The starting design was a 63-residue helical minibinder that lay with its third helix across a largely hydrophobic patch of helices and strands on its target, a DUF1795 domain-containing protein from Eubacteriales. All structures and outcomes described here were computed predictions, and none was tested experimentally.

The target sequence was: MEELKKIIIANQIEVSIPTYFEVVDKQLNVENTIREKIVENAYFKITDEDVELNFILMDEEFKSQDMAEIIQNLYNIFSRLVPGFTKIEVLRSKINGIEAAAIQYKSNALTYDLYNMYVIYNSPGKKFAVNAHCKYDESEKWQSIFFEIAESVKII

The starting binder sequence was: MEEKLKRIRKLIERLVKTDDREEIHDIIVELATFGLTLKDIIFLAIVVGEEMLKEEKEKEKKQ

Predicted starting complex, target first:
Amino acid sequence: MEELKKIIIANQIEVSIPTYFEVVDKQLNVENTIREKIVENAYFKITDEDVELNFILMDEEFKSQDMAEIIQNLYNIFSRLVPGFTKIEVLRSKINGIEAAAIQYKSNALTYDLYNMYVIYNSPGKKFAVNAHCKYDESEKWQSIFFEIAESVKII
Amino acid sequence: MEEKLKRIRKLIERLVKTDDREEIHDIIVELATFGLTLKDIIFLAIVVGEEMLKEEKEKEKKQ
């Protein structure tokens, strides 16, 4: 069993992550109209393994309340911008009462491929996302860990 | 600092609209010079793309 720590995002979101994830001190410098929408970003990594785990909380509703349209819009962006984008699977569920979708895809890094999991949570007035990756060759290990992290997300 | 942030915004707006693969590449390269990672760029494209979709729907309602 992995040792877990709880992360509290903006006193609104609780998530449990393995203790070996280390905080990345990062600030996203964006113009005011975007900055006003961001409540909190939190960035984590595992040094030397190319594993990243990022959290984004925004004070905004999705333009569409239809999860299928939300997923399609994300695919349109990913397919245009992600090097080597290859869809793996989309899973929809409710996680602790929150409508969610996990979008899984492969992408290209310089000398190896990445497994990516983007989980979007849609609740009234708030958008929350978990954005994780690992080396594609290690995806069997990390996929289950990323799902456990995504399933731990709670609104508090 | 404000002019850099305005340039970033304009680049993201163009990135959301263009189908030109060379232009997409050039925009991503320029955004990277501002210290943005690909994940940052995708996040910004999601946010700005949704804003532009909202504006289009509001125009349709006023017609």
């Amino acid at each position: 069993m992995e040792e877990l720590k709880k992360i509290i995002i903006a006193n609104q979101i609780e998530v449990s992550i393995p203790t070996y994830f280390e905080v990345v001190d990062k600030q996203l410098n964006v113009e005011n109209t975007i900055r006003e929408k961001i409540v909190e970003n939190a960035y984590f990594k595992i040094t030397d393994e190319d594993v990243e785990l990022n959290f984004i909380l925004m004070d905004e509703e999705f333009k569409s309340q239809d999860m299928a349209e939300i997923i399609q819009n994300l695919y349109n962006i990913f397919s245009r911008l992600v090097p080597g984008f290859t869809k793996i699977e989309v899973l929809r569920s409710k996680i602790n009462g929150i409508e969610a979708a996990a979008i899984q895809y492969k992408s290209n890094a310089l000398t190896y491929d990445l497994y990516n999991m983007y989980v979007i949570y849609n609740s009234p007035g708030k958008k929350f996302a978990v954005n994780a990756h690992c080396k594609y060759d290690e995806s069997e290990k990390w996929q289950s860990i990323f799902f456990e992290i995504a399933e731990s997300v709670k609104i508090i | 600092m404000e002019e850099k942030l305005k340039r970033i915004r304009k680049l993201i707006e163009r990135l959301v609209k263009t189908d030109d693969r060379e232009e997409i590449h050039d925009i991503i390269v320029e955004l990277a010079t501002f210290g943005l990672t690909l994940k940052d760029i995708i996040f910004l494209a999601i946010v700005v793309g949704e804003e532009m979709l909202k504006e289009e729907k509001e125009k349709e309602k006023k017609q």

On the binder's third helix, I42 met target F78 and L81, F43 lay against target L28, I38, I56 and M58, and I46 reached target L74, I77 and Y118. Around them, binder K39, D40, E50, E51 and K57 formed salt bridges with target E52, K26, K127, K37 and E69, respectively. The first helix added contacts around target E31 and R80. Each round mutated the reference, the best design so far, and was compared with it.

Round 1 introduced I24H into the binder's second helix, and the design ranked far lower. The isoleucine had only grazed target R80 and L81, whereas histidine pressed against both and hydrogen-bonded to R80. These added contacts did not explain the drop.

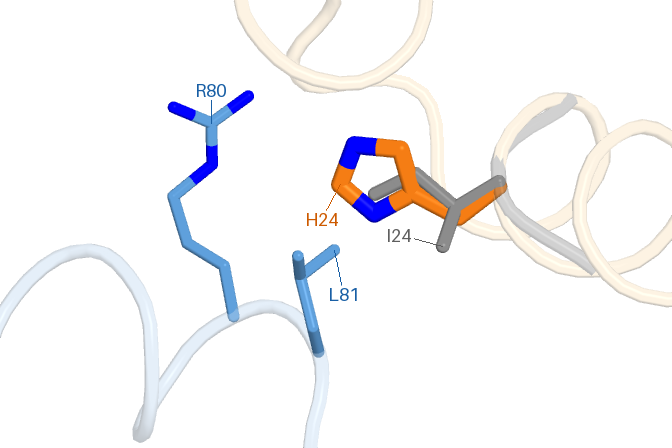
I24H beside target R80 and L81, with the old side chain in gray, the new one in orange and target residues in blue. Throughout, dashed lines are the polar contacts of just the one model drawn; the discussion ignores those that don't recur across predictions.

In round 2, V48Y made predicted affinity fall sharply. The tyrosine lay against target I34, which valine had scarcely reached, but binder V47 lost its own contact with I34. The bulky ring may have disturbed the seating of the third helix.

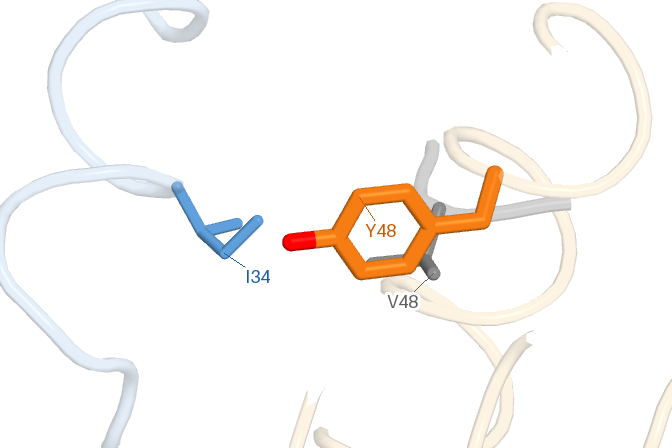
V48Y beside target I34.

E51Y, in round 3, was predicted to impair binding severely. The third-helix glutamate had formed a salt bridge with target K37, while tyrosine turned to target E60 and F62. Binder F43 and V47 also lost hydrophobic contacts, so the new aromatic packing was apparently a poor exchange.

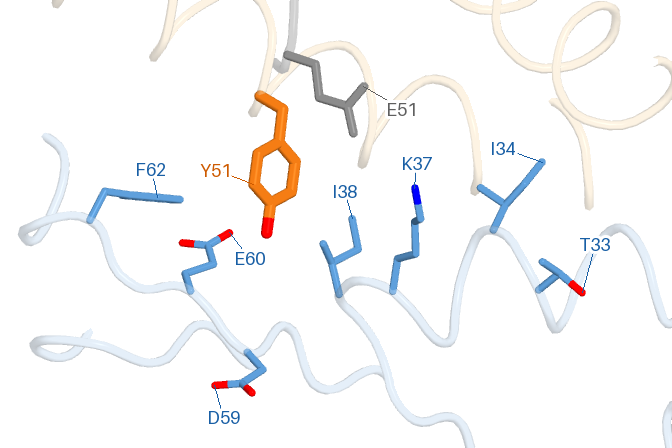
E51Y among target residues including K37, E60 and F62.

Round 4 tested L38K, with a strongly negative predicted effect. Leucine, near the start of the third helix, had rested on target P83, which lysine hardly reached, and the first helix lost packing against target V30 and E31. The nonpolar proline ring probably suited a hydrophobic partner better.

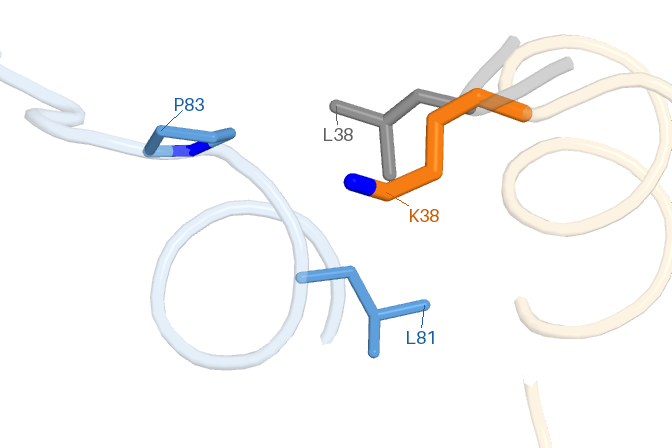
L38K near target L81 and P83.

With I24S in round 5, the design ranked lower. Serine hydrogen-bonded to target R80, as histidine had, while the bond from binder K39 to target H133 disappeared. Both polar replacements fared worse, suggesting that isoleucine offered something beyond its faint contacts, perhaps support for the binder's fold.

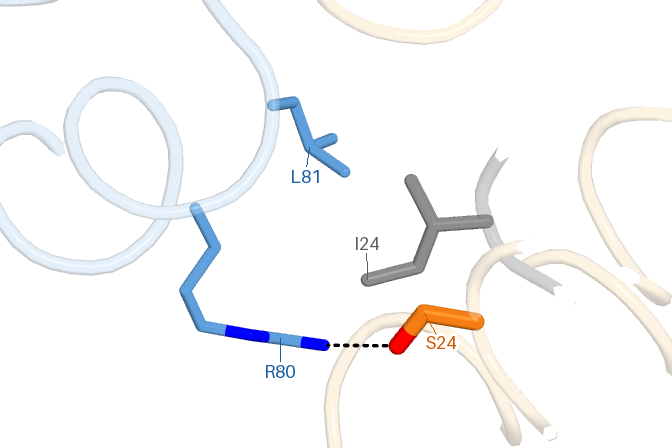
I24S beside target R80 and L81.

Round 6 brought L44A, which was predicted to improve binding. Leucine had lain against target V30 and I34, and alanine only skimmed them. Binder G35 and D40 gained hydrogen bonds to target N29, and binder I8 met target E31, although D40 lost its salt bridge. A smaller side chain on the third helix may have let this target loop settle more favorably. The mutant became the reference.

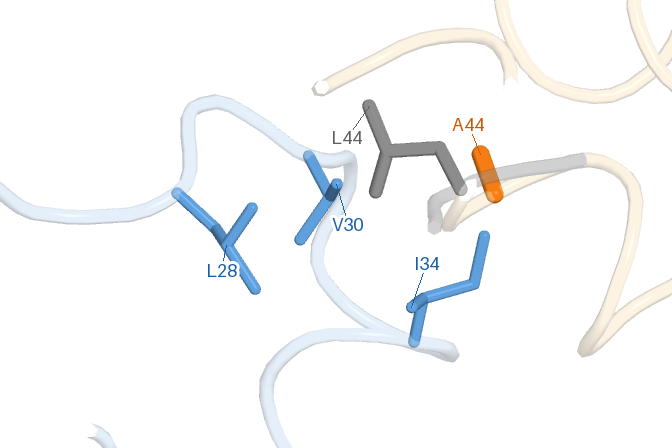
L44A facing target L28, V30 and I34.

Predicted affinity fell with R9Y in round 7. From the first helix, arginine had made a salt bridge with target E31 and a hydrogen bond with target T33. Tyrosine still touched E31 but supplied neither polar interaction, which likely accounted for the decline.

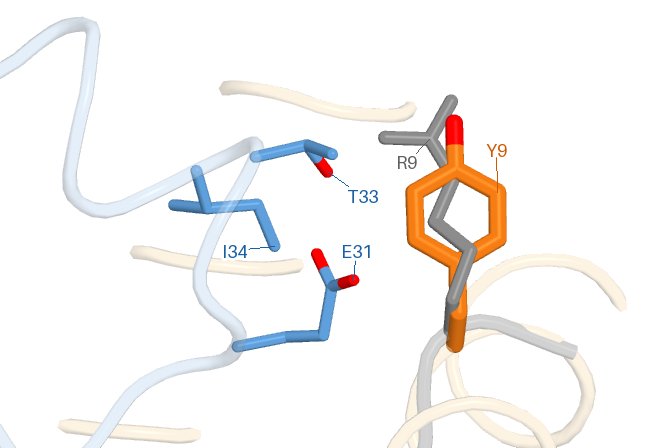
R9Y near target E31, T33 and I34.

In round 8, F43E ranked far lower. The phenylalanine had spanned target L28, I34, I38, I56 and M58, but glutamate retained only I56, and the binder shifted on the target. Placing a charge in this hydrophobic pocket presumably compounded the loss of the ring.

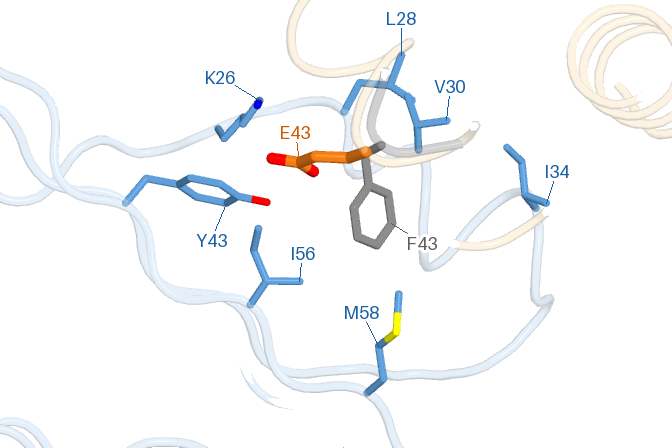
F43E among target residues including L28, I34, I56 and M58.

Round 9 combined V16L+E50Q, and the predicted effect was strongly negative. Binder position 16 lost its backbone hydrogen bond to target R80, while position 50 traded its salt bridge with target K127 for a hydrogen bond to target Q65. Either mutation, or both, could have been responsible.

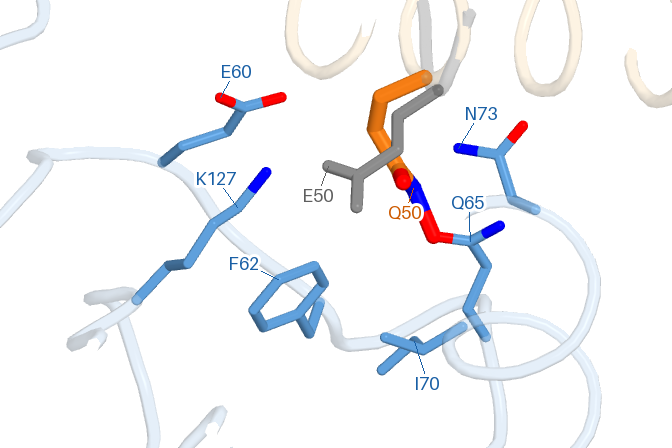
E50Q with target residues including E60, Q65, N73 and K127.

I46R, in round 10, was predicted to impair binding greatly. Isoleucine had fitted against target L74, I77 and F78, whereas the arginine mutant could not be placed reliably. A long, charged side chain was probably incompatible with that nonpolar helix face.

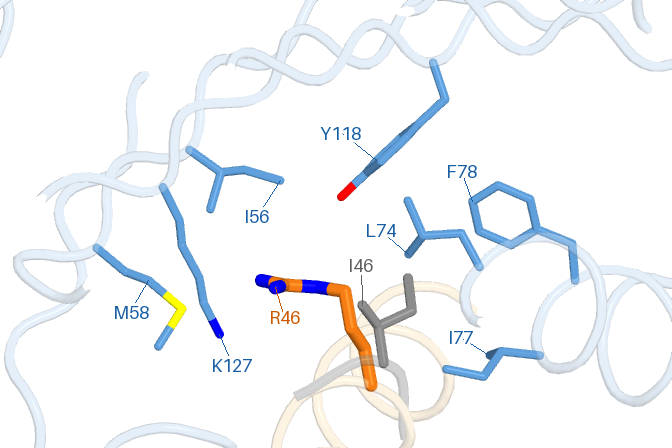
I46R with target residues including L74, I77 and F78.

Round 11 made the mutation L36I, and predicted affinity fell steeply. This binder loop residue moved from target N29 to V30, and binder L5, I8 and R9 all lost their packing against target E31. Branching closer to the backbone may have reshaped the loop and its surroundings, despite the similar chemistry.

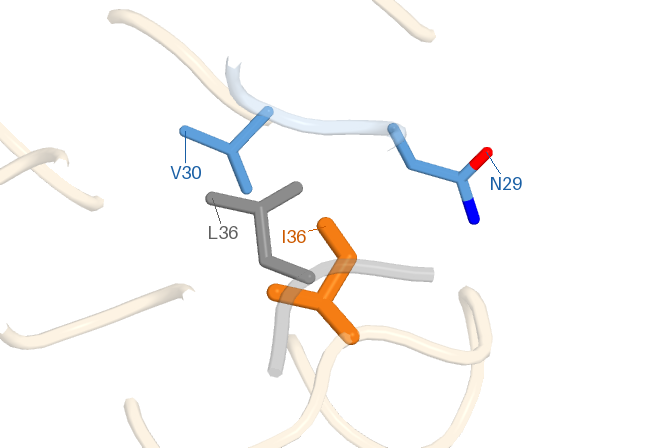
L36I beside target N29 and V30.

In round 12, E50K ranked far below the reference. The glutamate had paired with target K127, and the lysine mutant gave no dependable binding arrangement. Although target E60 had been close enough to repel the glutamate, the result suggested that attraction to K127 mattered more.

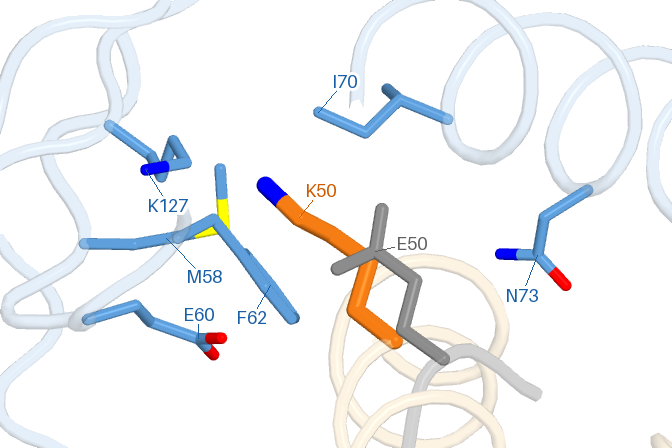
E50K with target residues including E60, N73 and K127.

Predicted affinity rose with L53M in round 13. Leucine had contacted target N73, and methionine kept that contact while extending to target E69; binder V16 also gained contact with target I77. The longer, flexible side chain plausibly followed the target helix more closely. L53M joined L44A in the reference.

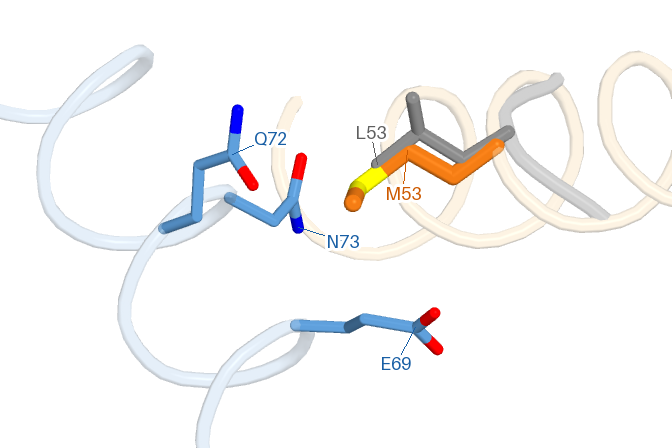
L53M alongside target E69, Q72 and N73.

Round 14 tested K17Q+F43M, and the pair ranked lower. Binder position 17 remained at the fringe of target R80. At position 43, methionine held target L28 and I56 but gave up I34, I38 and M58. Poorer filling of the pocket was a plausible cause, though this round did not separate the mutations.

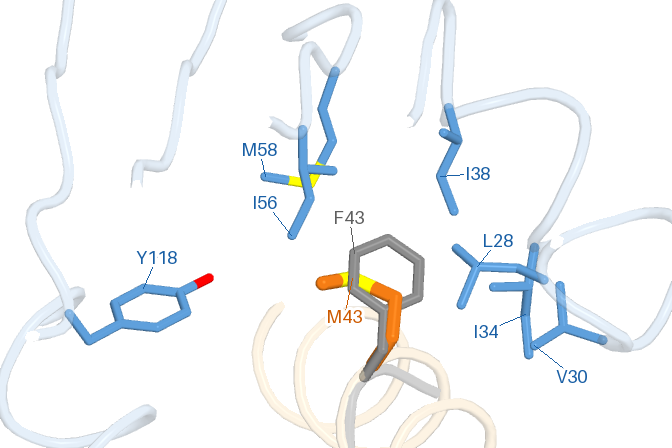
F43M among target residues including L28, I34, I38, I56 and M58.

I12L+K59R, in round 15, left predicted binding essentially unchanged. Neither original residue had engaged the target consistently; afterwards, binder L12 merely brushed target I34 and binder R59 still had no stable partner. Both positions seemed peripheral, and the pair was not carried forward.

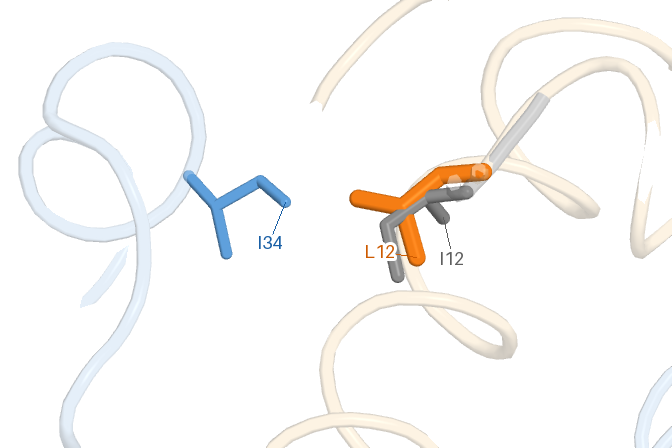
I12L near target I34.

In round 16, R9Y+F43Q had a large negative predicted effect. Binder Y9 lay against target I34, without arginine's bonds to target E31 and T33. Binder Q43 touched target E31 and I56 and hydrogen-bonded to target Y118, but abandoned most of the pocket. Both losses may have contributed.

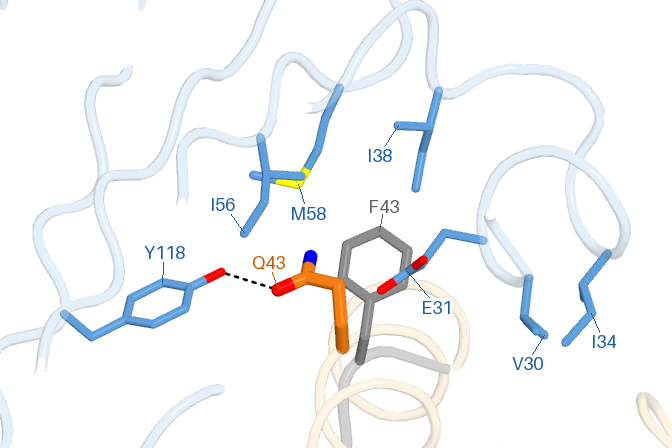
F43Q with target residues including E31, I56 and Y118.

Round 17 examined F43M alone, which was predicted to impair binding. Methionine reached target L28, I38 and I56 but missed I34 and M58. The mutation was thus enough to lower the ranking without K17Q, suggesting that the pocket favored the breadth of the ring as well as its hydrophobicity.

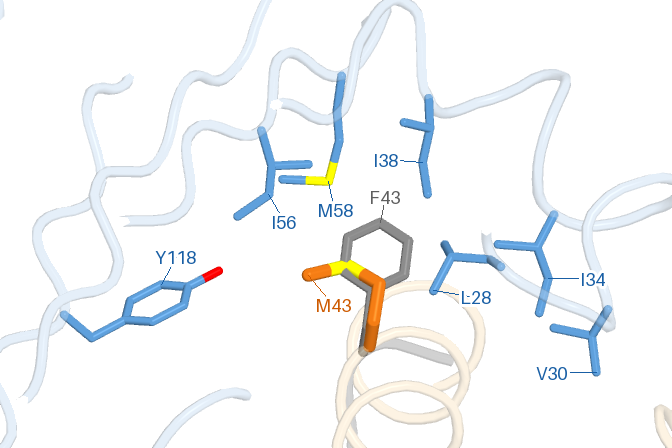
F43M facing target residues including L28, I34, I38, I56 and M58.

With E2D+L5Q in round 18, the design ranked higher. Binder position 2 had no lasting target contact in either form. Binder Q5 preserved leucine's contact with target E31 and added a hydrogen bond to the backbone of target N32, while binder I46 regained target Y118. An amide may have suited this polar edge, although neither mutation was tested alone. Both were retained.

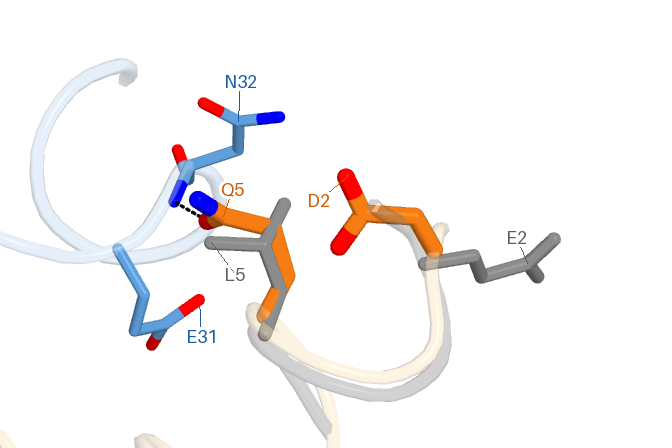
E2D+L5Q with target E31 and N32.

The best design overall carried E2D+L5Q+L44A+L53M. It ranked far higher than the starting design, and its interface was predicted with confidence.

Its sequence was: MDEKQKRIRKLIERLVKTDDREEIHDIIVELATFGLTLKDIIFAAIVVGEEMMKEEKEKEKKQ

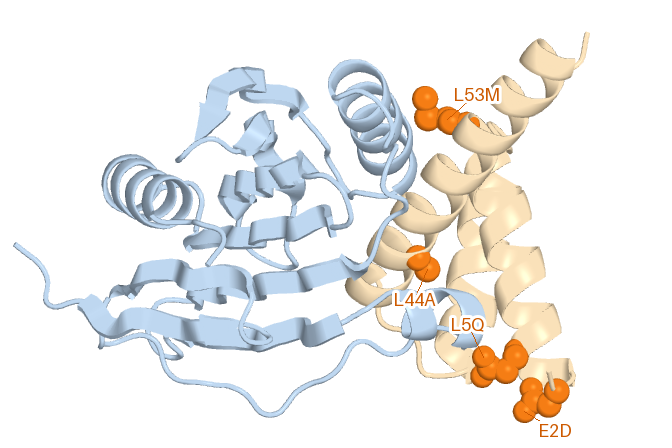
The whole final complex, with the target in pale blue, the binder in pale orange and side chains that differ from the start as orange spheres.

Taken together, the predictions favored a binder whose third helix carried a hydrophobic center: phenylalanine at 43 in the pocket lined by target L28, I34, I38, I56 and M58, isoleucine at 46 against target L74, I77 and F78, and leucine at 38 on target P83. Around it they favored complementary charges, with binder E50, E51 and R9 facing target K127, K37 and E31, respectively. Binder K39, I42 and K57 also formed part of the interface but were never varied.

The predicted gains came at the margins, from a small residue at binder position 44, methionine at 53, and glutamine at 5 together with aspartate at 2. The predictions disfavored charged or polar side chains in the hydrophobic center, a slimmer residue at 43, and loss of the charges at 9, 50 and 51, as well as polar residues at 24, tyrosine at 48 and isoleucine at 36, even where these made new contacts with the target.